# Antibody Fv substitutions against a Hedgehog/Intein (Hint) domain-containing protein

Target sequence, which may be one domain of the protein: MPKIDPDPIEEFDCKDQNGKPVIVSKHAILSESSALIGDKVRTSSASHTFRMNGREVIQIDEQTFKVPQTDQLLKIQP

Starting Fv, with heavy (HC) and light (LC) chains each numbered sequentially: VH: EVQLQQSGPELVKPGASVKISCKASGYSSHQRLLNWMKQSPEKSLEWIGEINIGTGKTTDNQKFKAKATLTVDKSSSTAYMQLKSLTSEDSAVYYCARHTLDYWGQGTSVTVSS VL: DIVLTQSPASLAVSLGQRATISCRASESLLDYGVNWLQWYQQKPGQPPKVLIYAASLLQSGVPARFSGSGSGTDFSLNIHPVEEDDIAMYFCQQLDSLPYTFGGGTKLEIK

Predicted complex (target, then binder):
């Protein structure tokens, strides 16, 4: 399981298809060698994870995240 | 760090209007939504509505649609709520809060007195 | 509108003991595997402060002696051990459906 910086880089105000409010947070993925001490590995955008309520979500386009387990769509509010 | 700073207390006469403000600072680029709530003495909290401070788009509680108008000054990131045709039932503390209602401003007391 | 019914309306608990506050929703708040319910603490002269979101998740900076449980229509907030700082009003609130609605509140006192 990858180690994740608990302090978000960015937060996104989102709503699902039914208008329910959620915040999606963006977190850096830490390398095994640096995660124990709070060192952060600065990497490309591909080394980030997005989370909602402790669950990983994936960004499927510039304004949309998807919850893989449920296919719920989370729209970033313009 | 997010801050929501609300305007000061208002003492107003019945039938008048009042406009209260909530200035958002420290929002990240994708944090746009701001909510308004009413808390009357001895009553539960009520949600009034939501405004997008970037676009001005609102989603309103139908109960408050005739009473409250939500607007924004985009250049200052300041949201406003105008309450019209005030009665004693409008006497309350009004709060703004960010999306998911997890951080609230300090509140604005409105007292409607003859 | 979804009605949230809190019980009890007031509660007196000795220091170090457990306080349990109930919130019952008129409709299920479970959707997409999430219970769309929050718990708030409000001290006199202050705005509400979120303690618990998604029914059971602890807000950052909130002590672990606060916990939330329940699913669907029946939810509980537990405080154990109760400390003097916990004297406050407590509210549940749903984010499942517009308009968002709040419970009537529970006053916690230390006896």
């Amino acid at each position: 399981m990858p180690k994740i910086d608990p302090d978000p880089i960015e937060e996104f105000d989102c709503k699902d298809q039914n208008g329910k409010p959620v915040i999606v947070s963006k977190h850096a993925i830490l390398s095994e060698s640096s995660a124990l001490i709070g060192d952060k590995v600065r990497t490309s955008s591909a080394s980030h994870t997005f989370r909602m309520n402790g669950r990983e979500v994936i960004q499927i386009d510039e304004q949309t995240f998807k919850v893989p387990q449920t296919d719920q769509l989370l729209k970033i509010q313009p | 760090e997010v801050q929501l700073q609300q305007s000061g207390p208002e003492l107003v006469k019945p039938g008048a209007s009042v406009k209260i403000s909530c200035k958002a600072s420290g929002y990240s680029s994708h944090q746009r939504l701001l909510n308004w709530m009413k808390q009357s003495p001895e009553k539960s909290l009520e949600w009034i509505g939501e405004i997008n401070i970037g676009t001005g788009k609102t989603t309103d509680n139908q109960k408050f649609k005739a009473k409250a108008t939500l607007t924004v000054d985009k250049s200052s990131s300041t949201a406003y709520m105008q309450l019209k045709s005030l009665t004693s039932e409008d006497s309350a503390v009004y709060y703004c809060a960010r999306h998911t209602l997890d951080y609230w401003g300090q509140g604005t007391s409105v007292t409607v007195s003859s | 509108d979804i009605v949230l019914t809190q019980s009890p309306a007031s509660l007196a608990v000795s220091l170090g003991q457990r306080a349990t506050i109930s919130c019952r929703a008129s409709e299920s708040l479970l959707d997409y595997g999430v219970n769309w319910l929050q718990w708030y603490q409000q001290k006199p002269g202050q705005p509400p402060k979120v303690l618990i979101y998604a029914a059971s998740l602890l807000q950052s900076g909130v002590p672990a002696r606060f916990s939330g449980s329940g699913s669907g229509t029946d939810f509980s907030l537990n405080i154990h051990p109760v400390e003097e700082d916990d004297i406050a009003m407590y509210f549940c609130q749903q984010l499942d459906s517009l308009p968002y609605t709040f419970g009537g509140g529970t006053k916690l006192e230390i006896k």

All structures and outcomes here are computed predictions, and none has been tested by experiment.

## HC CDR1 and CDR2

The mutant HC p.Leu33Trp is a far poorer predicted binder than the starting design, which remains the running best. The CDR1 leucine packs against target Asp13 and Gln77, and its backbone hydrogen-bonds to Asp13. With tryptophan, the complex cannot be modelled reliably. The large indole may not fit a space that suits a compact, branched side chain.

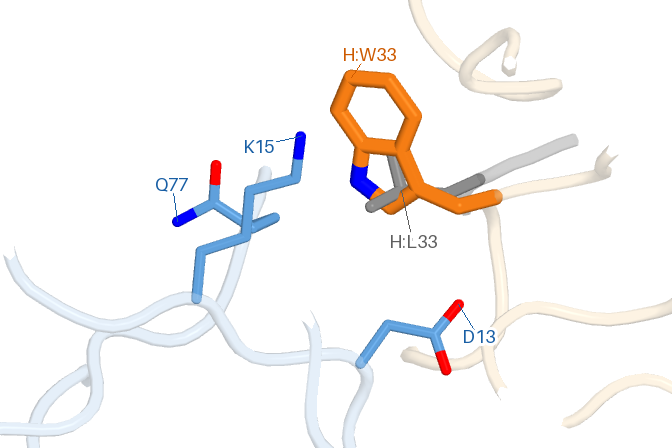
HC p.Leu33Trp beside target Asp13, Lys15 and Gln77, with the old side chain gray, the new one orange and the target's residues blue. Throughout, dashed lines are the polar contacts of just the one model drawn; the text counts only contacts that most of the models share.

In the same loop, HC p.His30Asn is expected to hurt. The histidine hydrogen-bonds to target Glu10, rests against Phe12 and pairs backbone to backbone with Asp13. Asparagine keeps all of this, so the contacts alone do not explain the decline, though a ring may fit against target Phe12 better than a small amide does.

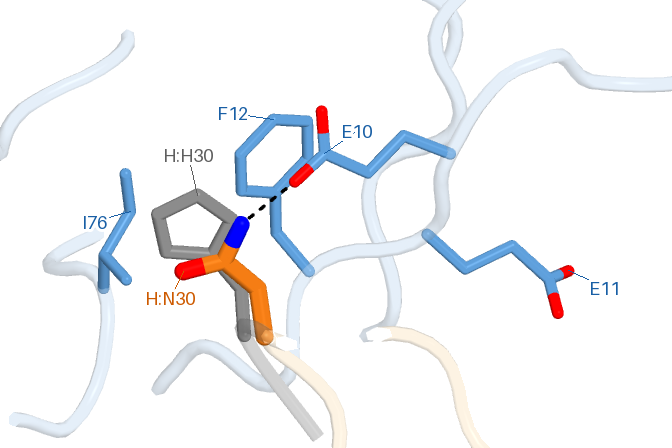
HC p.His30Asn with target Glu10, Glu11, Phe12 and Ile76.

HC p.Thr55Phe, in CDR2, is expected to hurt binding badly. The threonine only grazes Pro78, the last residue of the target sequence, and the mutant has no dependable placement on the target. A position with little contact can still have little room, and the phenyl ring probably crowds this edge.

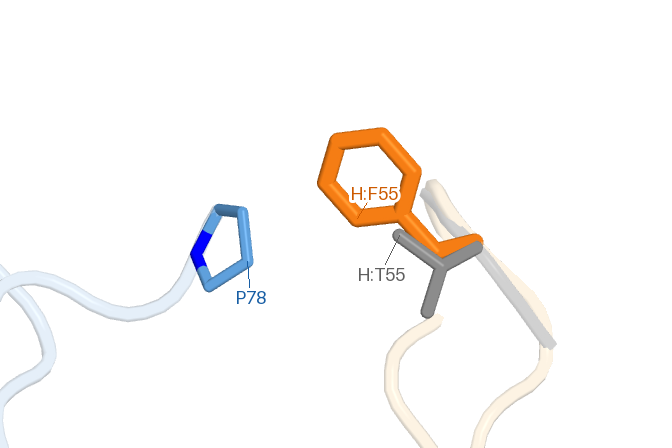
HC p.Thr55Phe near target Pro78, with the mutant overlaid on the earlier design's pose.

## The target's strands and the Arg55 loop

LC p.Asp31Gly gives a poorer predicted binder. This CDR1 aspartate packs against target Lys20 and forms a salt bridge with it, although it also lies near the like-charged target Asp16. Glycine makes no lasting contact, and HC Arg32 loses its hydrogen bond to the backbone of target Pro78. The attraction to the lysine seems to outweigh the nearby repulsion, though added loop flexibility could also contribute.

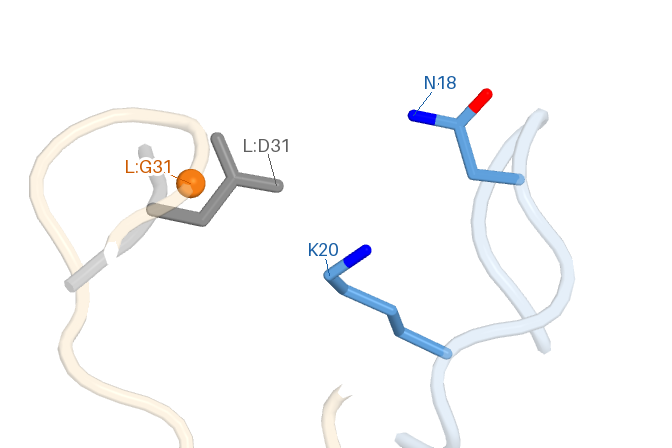
LC p.Asp31Gly with target Asn18 and Lys20.

The substitution LC p.Trp36Gln is expected to hurt. The tryptophan, a framework residue just after CDR1, lies across target Lys20, Pro21 and Val22, whereas glutamine keeps no stable hold on any of them. A broad ring suits the nonpolar surface of proline, valine and the lysine's carbon chain, which a flexible amide probably cannot cover.

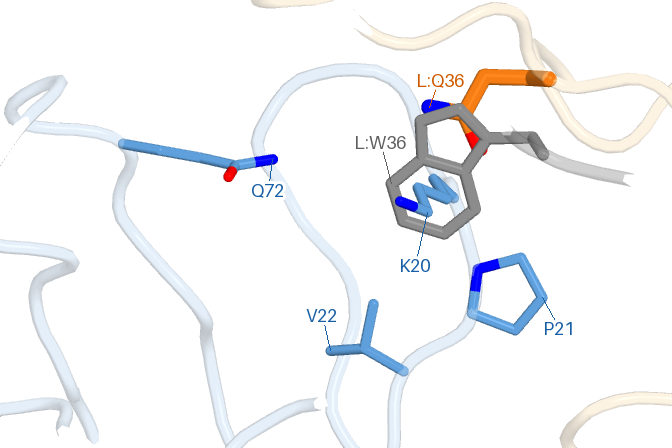
LC p.Trp36Gln with target Lys20, Pro21, Val22 and Gln72.

With HC p.His30Asp, the Fv is a much poorer predicted binder. The histidine's contacts with target Glu10, Phe12 and Asp13 give way to an uncertain binding arrangement. Aspartate is about the size of asparagine, which does less harm here, so the extra cost probably comes from placing a negative charge beside target Glu10.

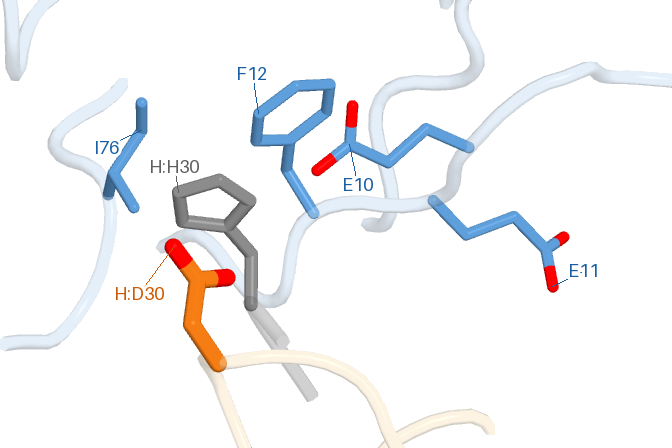
HC p.His30Asp overlaid on the earlier design's pose, near target Glu10, Glu11 and Phe12.

LC p.Gly33Gln is expected to make little difference, and the running best stands. The CDR1 glycine hydrogen-bonds to target Arg55 through its backbone. Glutamine keeps that bond, while its side chain also packs against the arginine and hydrogen-bonds to it. These additions bring no evident gain, perhaps because exposed polar groups are already well satisfied by water.

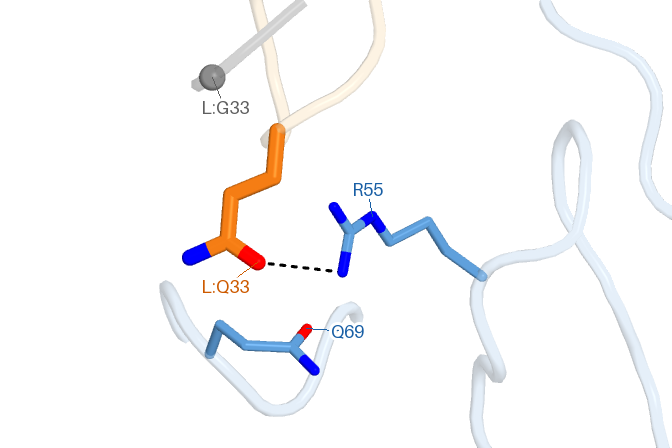
LC p.Gly33Gln with target Arg55 and Gln69.

In CDR3, HC p.Thr100Leu yields a poorer predicted binder. Threonine sits against the target strand at Pro21, Val22 and Ile23. Leucine reaches only Ile23, which neighbouring HC His99 now touches as well. The shorter side chain appears to nestle along the strand in a way that the longer, more hydrophobic one cannot.

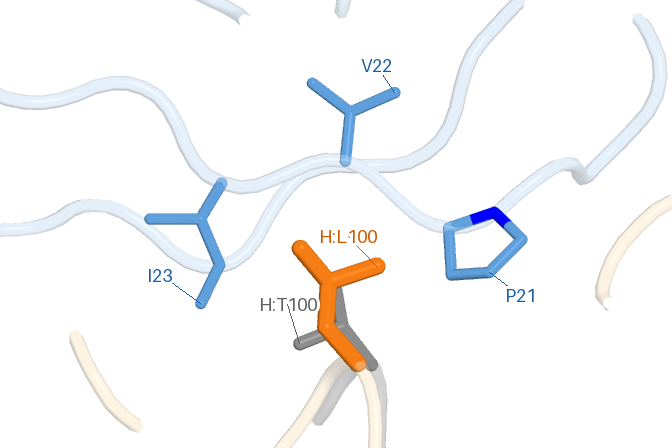
HC p.Thr100Leu with target Pro21, Val22 and Ile23.

## Around target Asp13, Lys20 and Pro78

HC p.Leu33Gly is expected to do severe harm to binding. It removes the side chain that packs on target Asp13 and Gln77, and no trustworthy model of the complex emerges. Glycine could in principle keep the backbone hydrogen bond to target Asp13, so the likelier causes are an unfilled space and a looser loop.

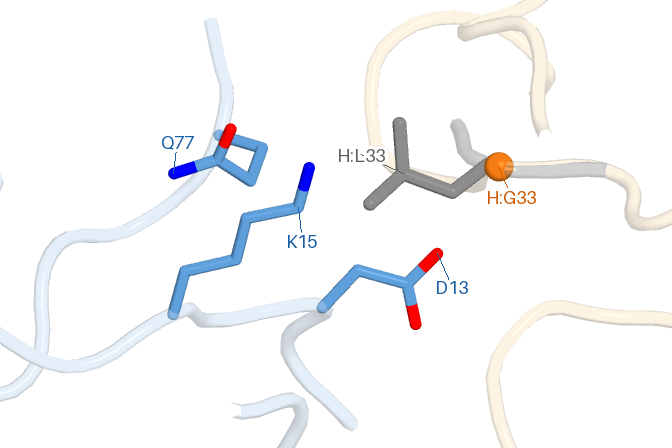
HC p.Leu33Gly near target Asp13, Lys15 and Gln77, shown on the earlier design's pose.

The charge reversal LC p.Asp96Lys makes a far poorer predicted binder. The CDR3 aspartate lies against target Lys20 and forms a salt bridge to it, while the mutant's position on the target is uncertain. Lysine facing lysine presumably turns attraction into repulsion. Together with the result at LC Asp31, this suggests that target Lys20 favors acidic partners.

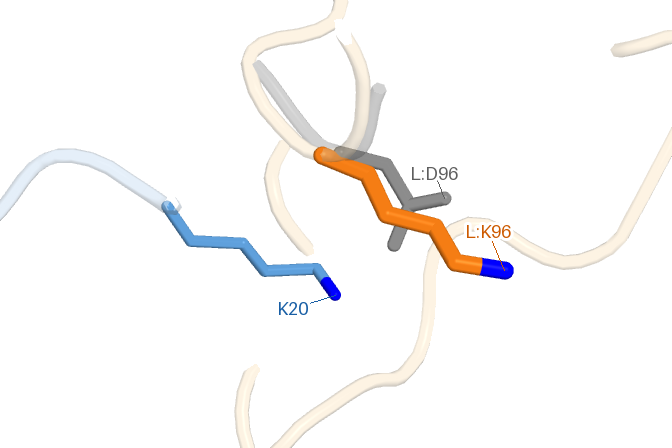
LC p.Asp96Lys beside target Lys20, superimposed on the earlier design's pose.

HC p.Leu33Ala is also expected to hurt greatly, and its complex cannot be placed with confidence. Alanine restrains the backbone more than glycine does, but its methyl group is probably too short to replace leucine's packing on target Asp13 and Gln77. Since tryptophan fares badly too, the position seems to need a closely matched, medium-sized side chain.

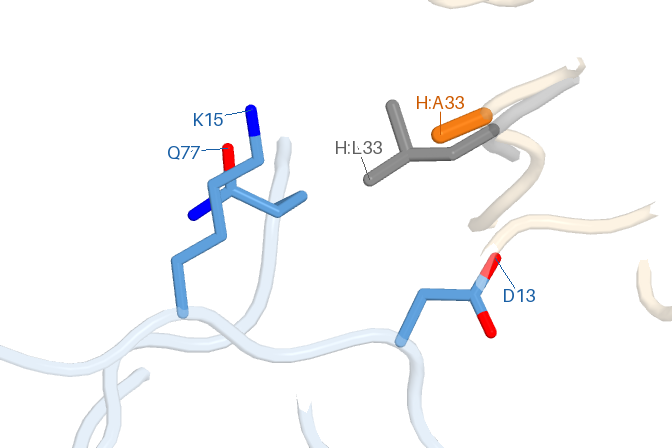
HC p.Leu33Ala near target Asp13, Lys15 and Gln77, placed on the earlier design's pose.

The CDR2 mutant HC p.Asn52Asp is a much poorer predicted binder. Asparagine hydrogen-bonds to the backbone of target Pro78, whereas aspartate leaves the binding mode unresolved. The two are almost identical in shape, but aspartate lacks the amide's hydrogen-bond donor and carries a negative charge. It is likely to be repelled by the backbone oxygens at the end of the target chain.

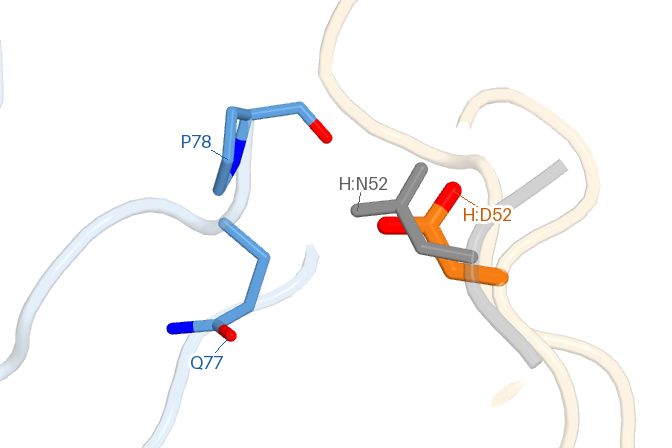
HC p.Asn52Asp with target Gln77 and Pro78.

## LC CDR1 and CDR3

LC p.Tyr32Asp is neither a better nor a poorer predicted binder to any clear degree, so it is not kept. The CDR1 tyrosine packs on target Thr70 and Gln72, while aspartate only brushes Gln72. At this stage, the ring's packing appears to contribute little.

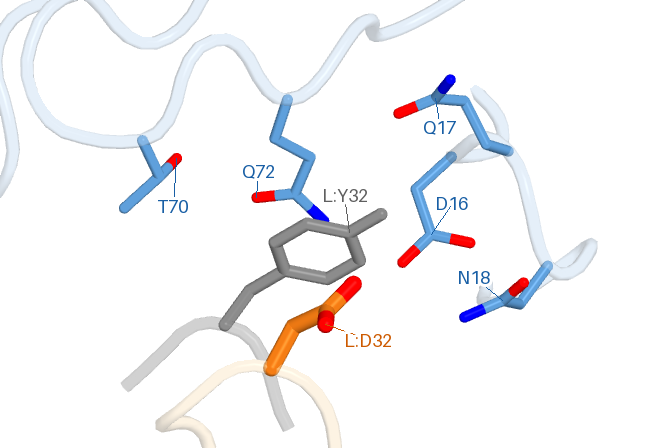
LC p.Tyr32Asp with target Asp16, Thr70 and Gln72.

The same exchange in CDR3, LC p.Tyr100Asp, is expected to hurt a great deal. This tyrosine rests on target Pro21, and the mutant has no convincing bound arrangement. Aromatic rings pack well against proline, whereas a carboxylate is costly to bury beside it. The tyrosine may also help to support the surrounding binder loops.

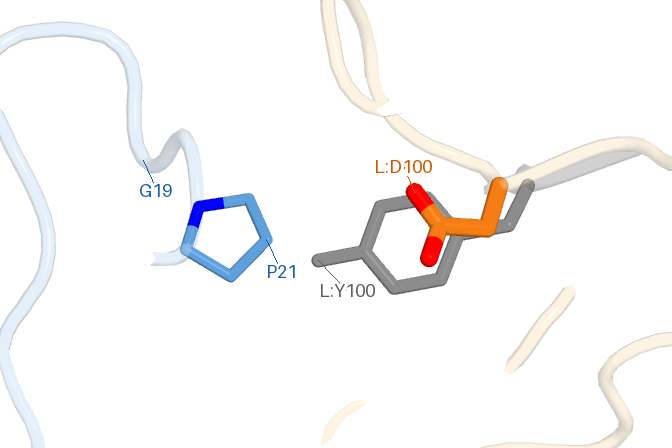
LC p.Tyr100Asp near target Gly19 and Pro21, overlaid on the earlier design's pose.

LC p.Val34Glu is expected to help, and the mutant becomes the running best. The CDR1 valine makes only glancing contact with target Asn53 and Arg55. Glutamate is long enough to pack against Arg55 and forms a salt bridge with it. Complementary charge is the likely benefit, given that a neutral glutamine reaching the same arginine from LC position 33 changes little.

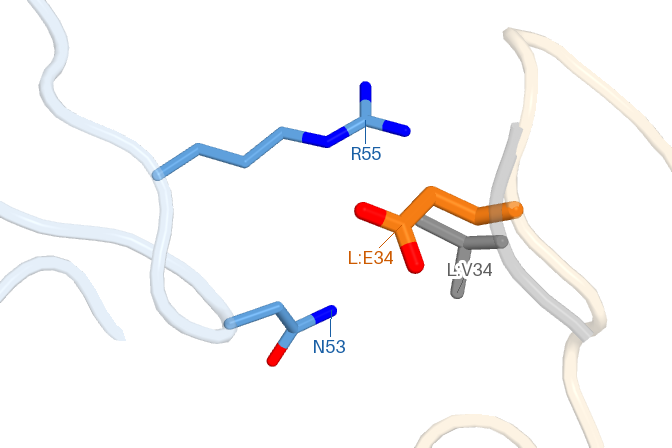
LC p.Val34Glu with target Asn53 and Arg55.

## Along target Asp13 and Val22

Adding HC p.His99Asn produces a better predicted binder, which takes over as the running best. The CDR3 histidine packs on target Asp13, Lys15 and Pro21 and hydrogen-bonds to the backbone of Cys14 and Val22. Asparagine retains the Asp13 packing and the Val22 bond, gives up the rest, and gains a hydrogen bond to Asp13. A small amide seems to bridge these target strands more comfortably, even though it touches less of them.

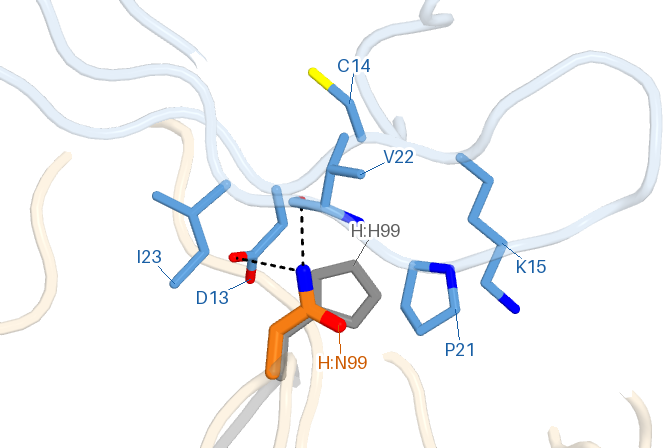
HC p.His99Asn with target Asp13, Cys14, Lys15, Pro21 and Val22.

On that background, HC p.Arg32Pro is expected to help, and it joins the previous two substitutions in the running best. The CDR1 arginine hydrogen-bonds to target Asp13 through its own backbone, packs on target Pro78 and bonds to that residue's backbone. Proline instead packs on target Asp13 and Gln77.

The effects spread across the interface. HC His30 gains packing on target Glu10, and LC Tyr32 gains packing and a hydrogen bond with target Asp16. Meanwhile, HC Ser28 loses its bond to the backbone of target Glu11, HC Arg98 loses its salt bridge to Glu11, and HC Thr100 no longer packs on target Val22. Proline may stiffen the loop in a favorable shape, but no single contact accounts for the gain.

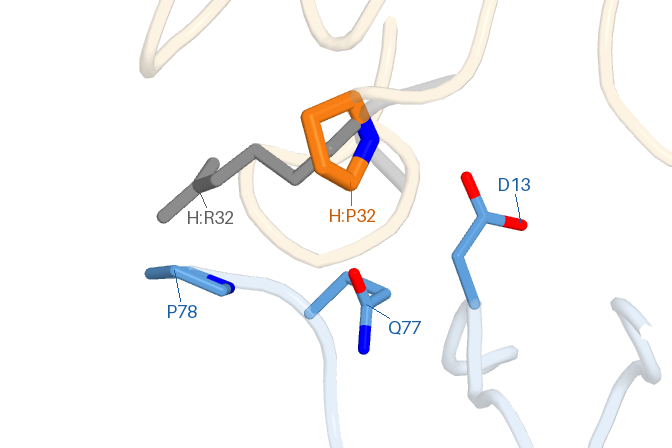
HC p.Arg32Pro with target Asp13, Gln77 and Pro78.

LC p.Trp36Tyr is a poorer predicted binder than the running best and is dropped. Tryptophan now packs on target Lys20, Val22 and Met52, whereas tyrosine keeps only Lys20 and adds a hydrogen bond to target Gln72. Elsewhere, HC Thr100 gains packing on target Pro21 and Val22, and LC Asp31 on target Lys20. However, HC Thr55 loses its contact with target Pro78, and LC Tyr32 its hold on target Asp16. As with glutamine, a smaller and more polar side chain seems unable to replace the indole's nonpolar coverage.

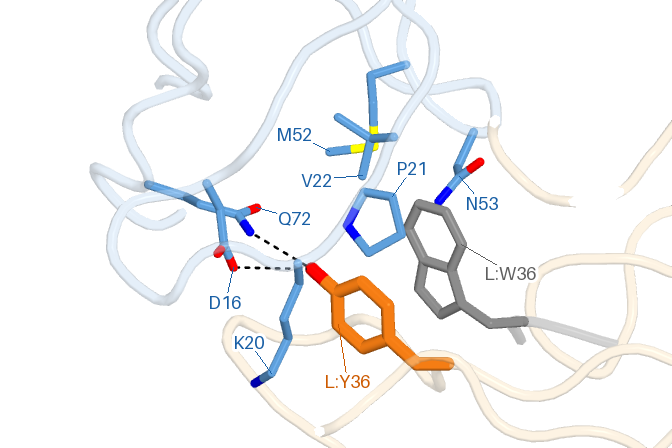
LC p.Trp36Tyr with target Lys20, Val22, Met52 and Gln72.

## The resulting complex

The best design overall combines HC p.Arg32Pro/p.His99Asn with LC p.Val34Glu. It is a far better predicted binder than the starting Fv, and its interface is modelled with confidence.

Its sequence: VH: EVQLQQSGPELVKPGASVKISCKASGYSSHQPLLNWMKQSPEKSLEWIGEINIGTGKTTDNQKFKAKATLTVDKSSSTAYMQLKSLTSEDSAVYYCARNTLDYWGQGTSVTVSS VL: DIVLTQSPASLAVSLGQRATISCRASESLLDYGENWLQWYQQKPGQPPKVLIYAASLLQSGVPARFSGSGSGTDFSLNIHPVEEDDIAMYFCQQLDSLPYTFGGGTKLEIK

Some contacts shift as the substitutions accumulate. LC Glu34 now hydrogen-bonds to the backbone of target Arg55 in place of the salt bridge, and LC Leu98, rather than LC Tyr100, packs on target Pro21. LC Tyr32 engages target Asp16, Met52, Arg55, Val67 and Gln72, so its earlier tolerance of aspartate may no longer hold.

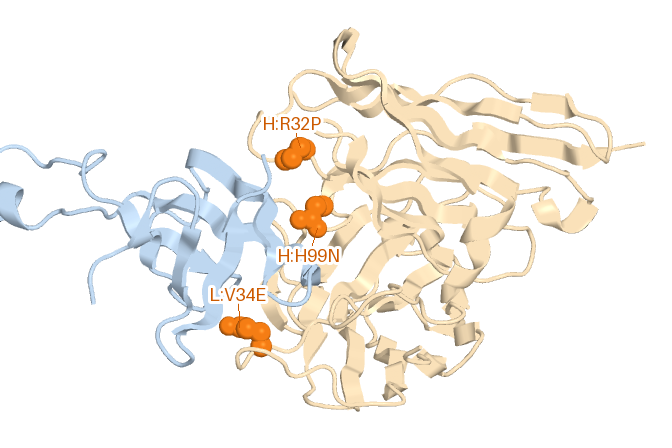
The whole final complex, with the target pale blue, the binder pale orange and the side chains that differ from the start as orange spheres.

## What this target wants from a binder

Around target Glu10, Phe12, Asp13 and Gln77, the predictions favor a closely fitted heavy chain: histidine at HC 30, a rigid proline at HC 32 and a medium-sized leucine at HC 33. They prefer a small, neutral amide at HC 99, between target Asp13 and Val22, and at HC 52, against the backbone of target Pro78. Compact threonines are preferred at HC 55 and HC 100.

On the light chain, the predictions favor acidic side chains facing the target's basic residues, with LC Asp31 and Asp96 at Lys20 and LC Glu34 near Arg55. The nonpolar patch around target Pro21, Val22 and Met52 favors aromatic cover, from tryptophan at LC 36 and, as tested in the starting design, tyrosine at LC 100.

The changes to avoid are negative charge beside target Glu10, Pro21 or Pro78, positive charge facing target Lys20, added bulk at HC 33, 55 or 100, and smaller side chains at HC 33 or LC 36. Throughout, shape and charge are better guides to predicted binding than the sheer number of contacts.